# Substitutions in a minibinder against a Dasania YjaG family protein

The starting design was a 63-residue minibinder that lay against its target, a YjaG family protein from Dasania, using its second and third helices and the loop between them. All structures and binding effects were predicted by computation, and none was measured experimentally.

Target sequence: MKFENLLATSWRDIAYCTALLERMYPNYCLFSELTESGDAKVLRNGLDTLWASCAGHEQTVDFNKQLEKLEPVMPDSENCEFFGVRPAADACVALAMLFDCCAGNQPLETEAFEKLYCSTIMAYLEFVQPELNAEQAQQHELMVDAEAYFAELRQRLAEDALPQKDSVKALKSFAGSIAVSNIGIATQ

Starting design: MSRFERIIEEILEEVEDDEELRSKVRIMAAFALPPDDDDDDDEEQRRIQERIIRVILRFLRNN

From helix 2, binder Phe31 reached into a largely nonpolar pocket lined by target Asn27, Leu30, Phe31, Leu34, Gly84, Pro87, Ile183 and Ile185. The loop ran alongside target Glu81 and Phe83. Helix 3 covered target Leu30, Leu34 and Phe82 and formed salt bridges with target Glu33 and Glu36. All substitutions were made in the binder.

## 1. Ala32Tyr

Binder Ala32, at the end of helix 2, only grazed target Phe82. Ala32Tyr was predicted to destabilize the complex severely, and no reliable binding arrangement emerged. There was probably too little room here for an aromatic ring.

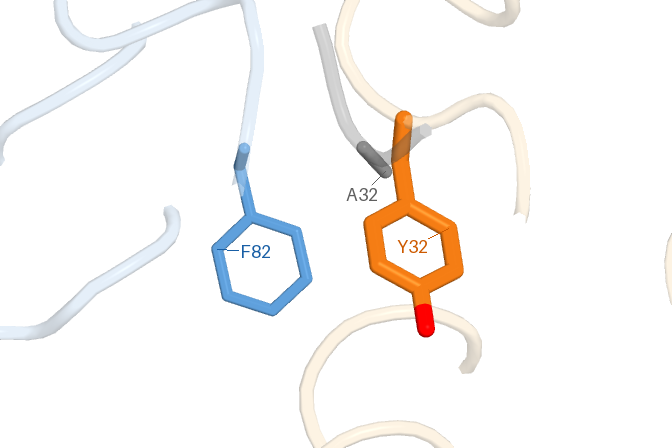
Ala32Tyr beside target Phe82, with the old side chain in gray, the new one in orange and the target in blue. Here and below, any dashes link polar atoms that lie close in one sampled model; the discussion ignores those that don't recur across predictions.

## 2. Phe31Tyr and Val55Ala

Phe31Tyr added a hydroxyl to the ring in the pocket, while Val55Ala shortened a helix 3 residue that brushed target Leu30, Glu33 and Leu34. The pair was predicted to be deleterious. The tyrosine kept most pocket contacts and hydrogen-bonded to the backbone of target Asn27 but lost target Ile183, and the alanine made no lasting contact. Burying a polar group or thinning the helix 3 surface could each have been responsible.

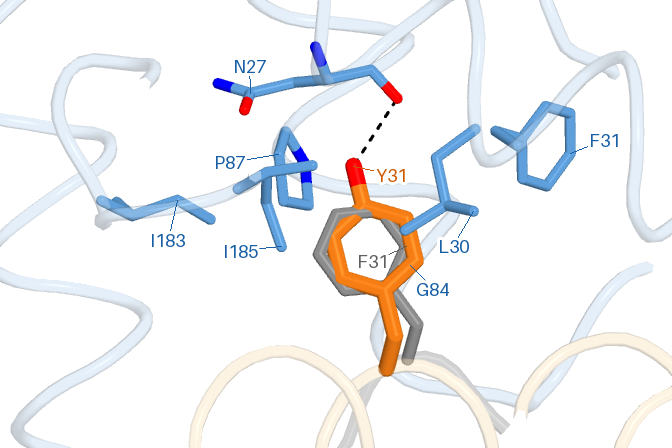
Phe31Tyr among target Asn27, Leu30, Phe31, Gly84, Pro87, Ile183 and Ile185.

## 3. Met28Ile and Phe31Met

Met28Ile altered a helix 2 residue in light contact with target Leu30 and Ile185, and Phe31Met exchanged the ring in the pocket for a flexible chain. Together they were predicted to be strongly deleterious. The binder could not be placed with confidence. Loss of aromatic packing was a plausible cause, although the branched isoleucine might also have disturbed the helix.

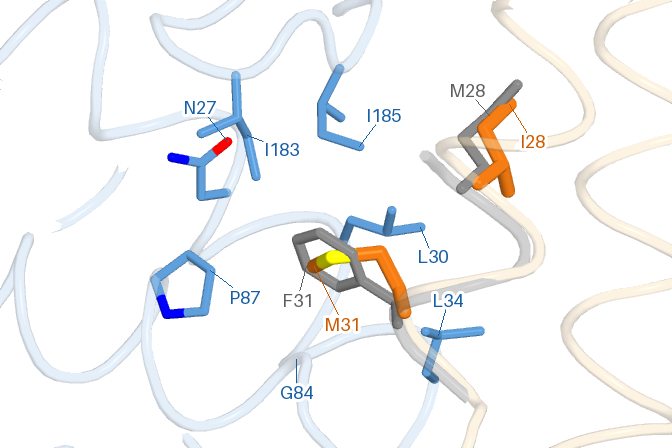
Phe31Met and Met28Ile with nearby target residues, including Leu30, Leu34, Pro87 and Ile185.

## 4. Phe31Tyr and Arg51Tyr

The pocket substitution Phe31Tyr was next paired with Arg51Tyr in helix 3. The arginine had formed a salt bridge with target Glu36, rested against target Leu34 and hydrogen-bonded to that leucine's backbone. This combination was predicted to destabilize the complex greatly. No dependable pose remained, possibly because tyrosine could not replace the arginine's polar interactions, but this trial did not separate the two changes.

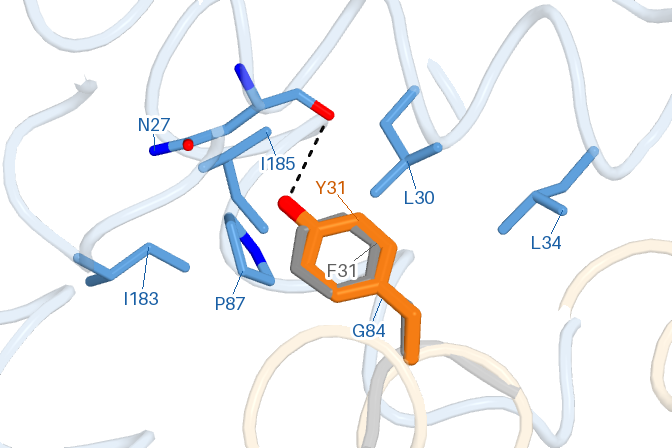
Phe31Tyr surrounded by target Asn27, Leu30, Leu34, Gly84, Pro87, Ile183 and Ile185.

## 5. Ile27Met

Binder Ile27, in helix 2, lay against target Tyr124, Ile183 and Ile185. Ile27Met was predicted to be deleterious. The methionine gave up both isoleucines, touched target Tyr124, Leu142 and Gly184, and hydrogen-bonded through its backbone to Tyr124. With interactions both gained and lost, the contacts offered no clear explanation.

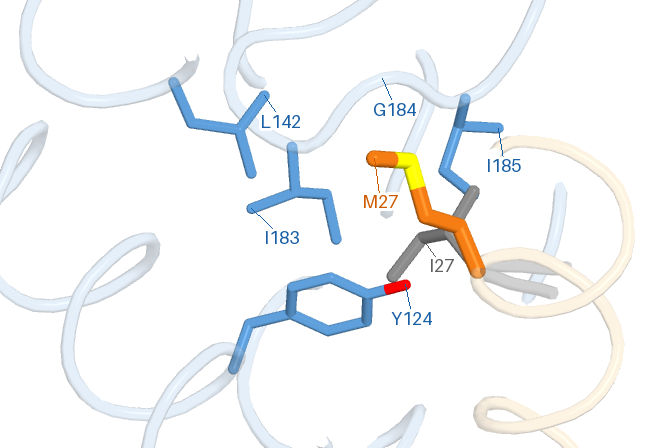
Ile27Met near target Tyr124, Leu142, Ile183, Gly184 and Ile185.

## 6. Ala32Met

Ala32Met placed a long, flexible side chain where alanine had just reached target Phe82. It was predicted to be highly deleterious and left the binder without a well-defined pose. Since tyrosine had behaved alike, the end of helix 2 probably needed a small residue to approach the target closely.

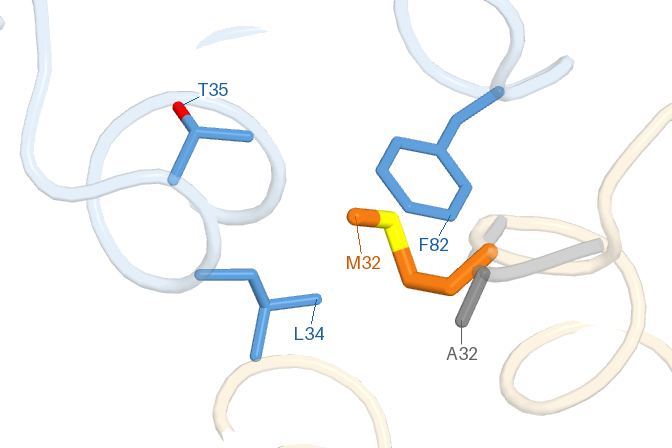
Ala32Met next to target Leu34, Thr35 and Phe82.

## 7. Arg51Tyr

Arg51Tyr was now made alone, replacing the helix 3 arginine that engaged target Leu34 and Glu36. It was predicted to destabilize the complex sharply, and again no credible pose was found. This substitution was therefore sufficient for a loss like that in trial 4. The acidic end of the target helix appeared to favor a positive side chain that could also donate a hydrogen bond to the backbone.

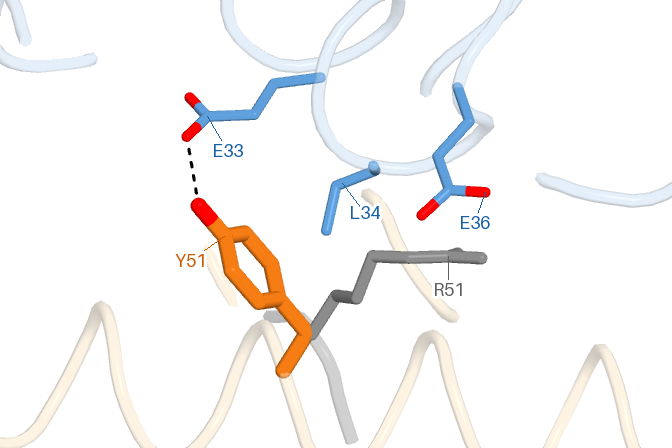
Arg51Tyr beside target Glu33, Leu34 and Glu36.

## 8. Ile48Ser

Binder Ile48, in helix 3, spanned target Leu34 and Phe82. Ile48Ser was predicted to be strongly deleterious, so the starting design remained the running best. Serine still touched Phe82 but no longer reached Leu34. A small polar residue was probably a poor cover for this hydrophobic patch.

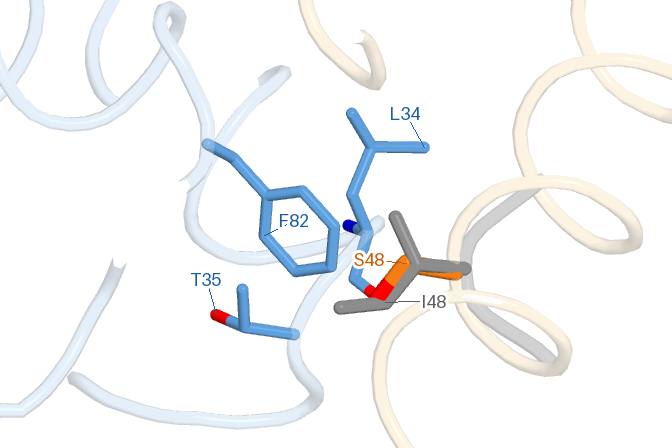
Ile48Ser with target Leu34, Thr35 and Phe82.

## 9. Leu33Ala

Binder Leu33, at the start of the loop, leaned on target Phe127 and shared a backbone hydrogen bond with target Phe83. Leu33Ala was predicted to stabilize the complex greatly and was carried forward in the running best.

Alanine kept both interactions, while contacts shifted elsewhere. Binder Ile27 traded target Tyr124 for Gly184, binder Phe31 gained target Phe82 as binder Gln45 lost it, and binder Ile48 reached target Thr35. The smaller side chain may have relieved crowding and let both helices settle.

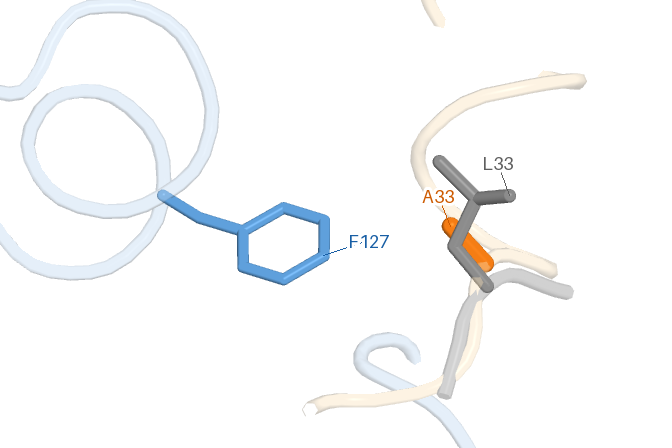
Leu33Ala against target Phe127.

## 10. Ile27Pro and Asp42His

Ile27Pro replaced a residue now resting on target Gly184 and Ile185, and Asp42His removed a negative charge in the loop near target Glu81. The pair was predicted to be severely deleterious relative to the running best. Proline kept those contacts and added target Tyr124, but histidine found no steady partner. Binder Phe31 lost target Phe82, and binder Val55 lost target Glu33. Proline may have distorted helix 2, though its effect was not isolated.

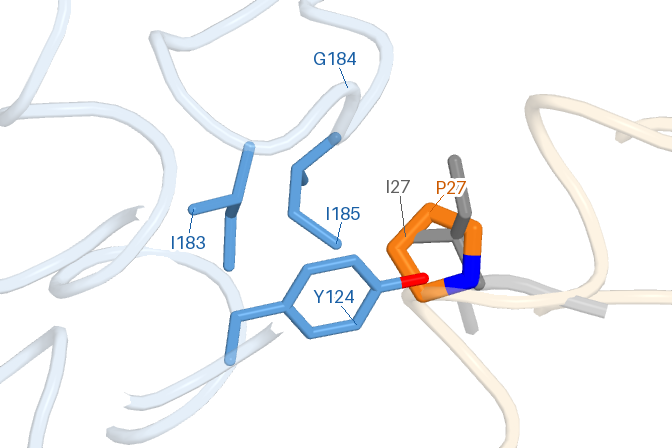
Ile27Pro near target Tyr124, Ile183, Gly184 and Ile185.

## 11. Ile27Trp and Arg58Glu

Ile27Trp enlarged the side chain beside target Gly184 and Ile185, while Arg58Glu reversed the charge of the helix 3 residue paired with target Glu33. These substitutions were predicted to destabilize the complex greatly, and no trustworthy pose was obtained. Repulsion between the glutamates was a likely contributor, but a poor fit of the rigid indole could not be excluded.

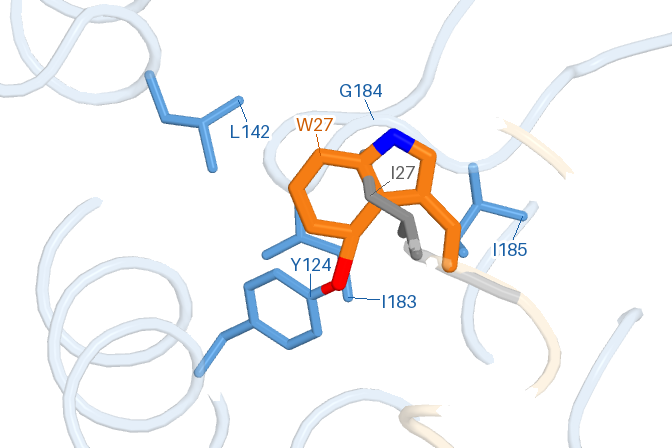
Ile27Trp among target Tyr124, Leu142, Ile183, Gly184 and Ile185.

## 12. Ile27Arg

Ile27Arg introduced a positive charge where isoleucine had touched target Gly184 and Ile185. It was predicted to be roughly neutral and was not retained. Arginine lay along target Tyr124, Leu142 and Gly184 and formed a salt bridge with target Glu141. These interactions may have offset its loss of Ile185 and the separation of binder Val55 from target Glu33.

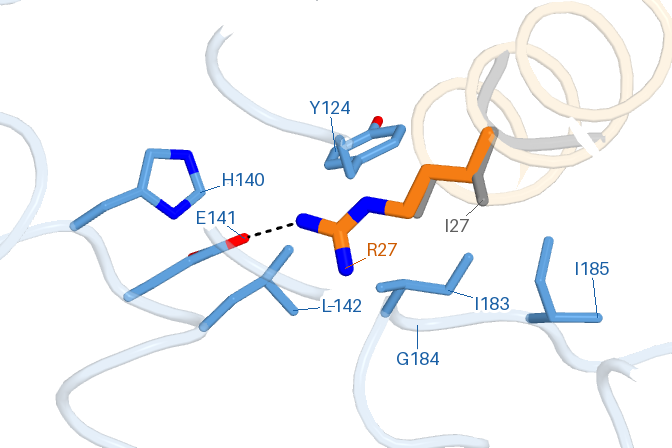
Ile27Arg with surrounding target residues, including Tyr124, Glu141, Leu142 and Gly184.

## 13. Ile27His and Phe59Gln

Ile27His changed the same neighbor of target Gly184 and Ile185, and Phe59Gln replaced a helix 3 ring lying on target Ala186 and Gln188. The combination was predicted to be deleterious. Histidine hydrogen-bonded to target Tyr124 but lost Ile185, and the glutamine scarcely reached Ala186. Reduced packing along the target's C-terminal loop, from either substitution, may have outweighed the new bond.

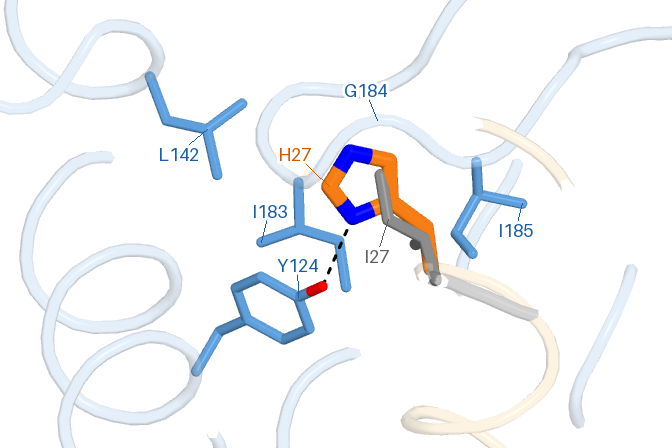
Ile27His beside target Tyr124, Leu142, Ile183, Gly184 and Ile185.

## 14. Ile27Thr and Asp42Ser

Ile27Thr put a smaller, polar branched residue against target Gly184 and Ile185, and Asp42Ser neutralized the loop position near target Glu81. The pair was predicted to be beneficial, and both substitutions joined Leu33Ala in the running best.

Threonine preserved the isoleucine's contacts and added packing and a hydrogen bond with target Tyr124. The serine hydrogen-bonded to Glu81, binder Gln45 bonded to that glutamate's backbone, and binder Pro35 shifted from it to target Cys80. Both the added polar contacts and relief of charge repulsion could have helped, and neither substitution was tested alone.

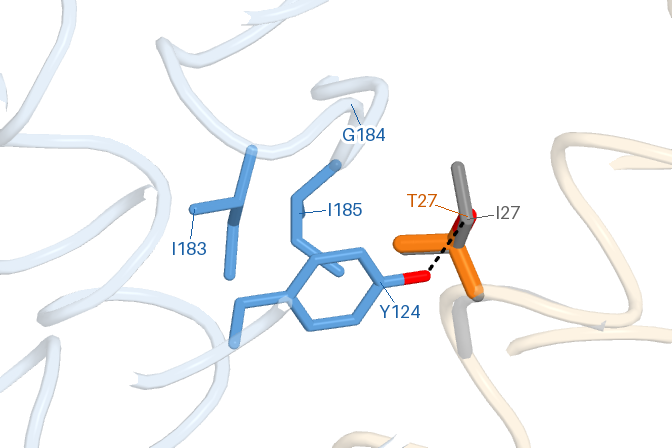
Ile27Thr with target Tyr124, Ile183, Gly184 and Ile185.

## 15. Pro35Val and Ile52Met

Pro35Val changed the loop residue touching target Cys80, and Ile52Met changed a helix 3 residue covering target Leu30 and Leu34. Together they were predicted to be about neutral, and neither was kept. Methionine retained both leucines, while valine contacted target Glu81 and Phe82 and made a backbone hydrogen bond with Glu81. Binder Ser42 lost its own bond to that glutamate, so the changes may have cancelled.

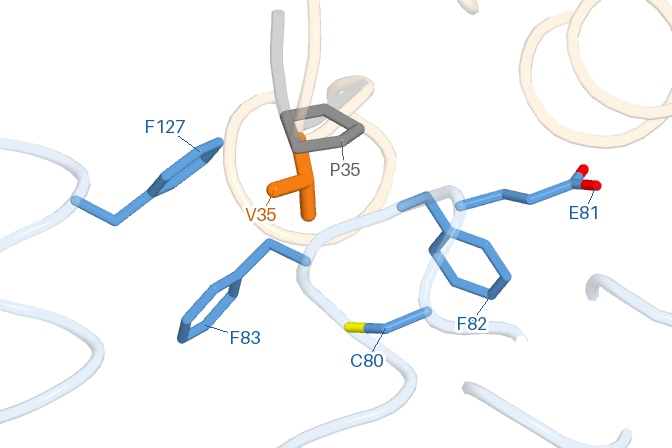
Pro35Val alongside target Cys80, Glu81, Phe82, Phe83 and Phe127.

## 16. Met28Leu and Ile52Met

Met28Leu, at a helix 2 position that skimmed target Ile185, was combined with Ile52Met over target Leu30 and Leu34. The stability of the complex was predicted to be essentially unchanged, and the running best stood. The new leucine sat more fully on Ile185, and the methionine kept the existing contacts. The extra packing apparently added little.

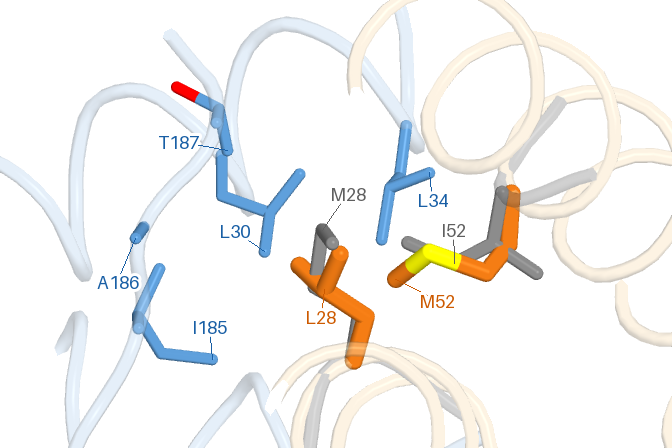
Ile52Met and Met28Leu near target Leu30, Leu34, Ile185, Ala186 and Thr187.

## 17. Ile52Met

Ile52Met was then made alone at the position covering target Leu30 and Leu34. It was predicted to be approximately neutral and was not adopted. Both contacts persisted, suggesting that this patch accepted either hydrophobic shape. The result also implied that Pro35Val and Met28Leu had had little effect of their own.

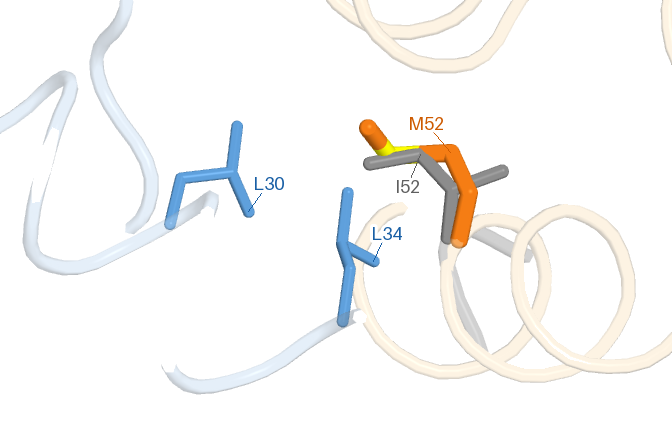
Ile52Met against target Leu30 and Leu34.

## 18. Thr27Ala and Phe31Met

Thr27Ala trimmed the residue that hydrogen-bonded to target Tyr124 and touched target Gly184 and Ile185, while Phe31Met replaced the ring in the pocket. The pair was predicted to destabilize the complex severely. Alanine lost the hydrogen bond and Ile185, and methionine stayed in the pocket without reaching target Leu34, Phe82 or Ile183. The bond between binder Ser42 and target Glu81 also disappeared. An underfilled pocket would fit both this trial and trial 3, although Phe31Met was never isolated.

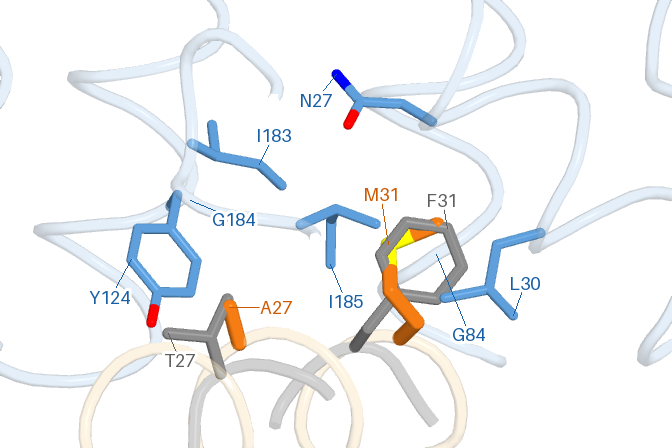
Phe31Met and Thr27Ala among target Asn27, Leu30, Gly84, Tyr124, Ile183, Gly184 and Ile185.

## The final design and the target's preferences

The best design overall came from trial 14 and carried Ile27Thr, Leu33Ala and Asp42Ser. It was predicted to form a much more stable complex than the starting design, with a confidently modelled interface.

Final design: MSRFERIIEEILEEVEDDEELRSKVRTMAAFAAPPDDDDDDSEEQRRIQERIIRVILRFLRNN

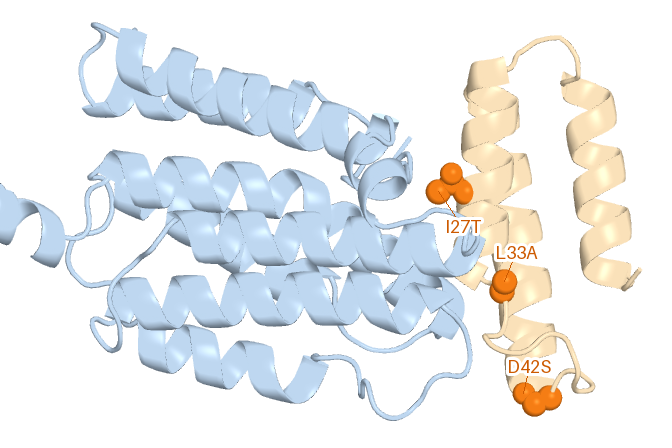
The whole final complex, with the target in pale blue, the binder in pale orange and the side chains that differ from the start as orange spheres.

The predictions favored a hydrophobic center built on binder Phe31 in the pocket, Ile48 across target Leu34 and Phe82, and isoleucine or methionine at binder position 52. Where helix 2 turned into the loop, they favored alanine at both positions 32 and 33, next to the backbone hydrogen bonds with target Phe83 and Gly84.

Around this center, they favored polar residues that complemented the target's acidic rim, most clearly binder Arg51 opposite target Glu36. Support for binder Arg58 opposite target Glu33, Ser42 beside target Glu81, Thr27 beside target Tyr124 and Phe59 on the target's C-terminal loop came only from paired substitutions.

The predictions argued against bulk at binder position 32, serine at 48, tyrosine at 51 and methionine at 27. Less directly, they disfavored replacing binder Phe31, putting proline in helix 2 or placing an acid at position 58. A new hydrogen bond or salt bridge did not by itself ensure better predicted binding, and the largest single gain came from shortening a side chain.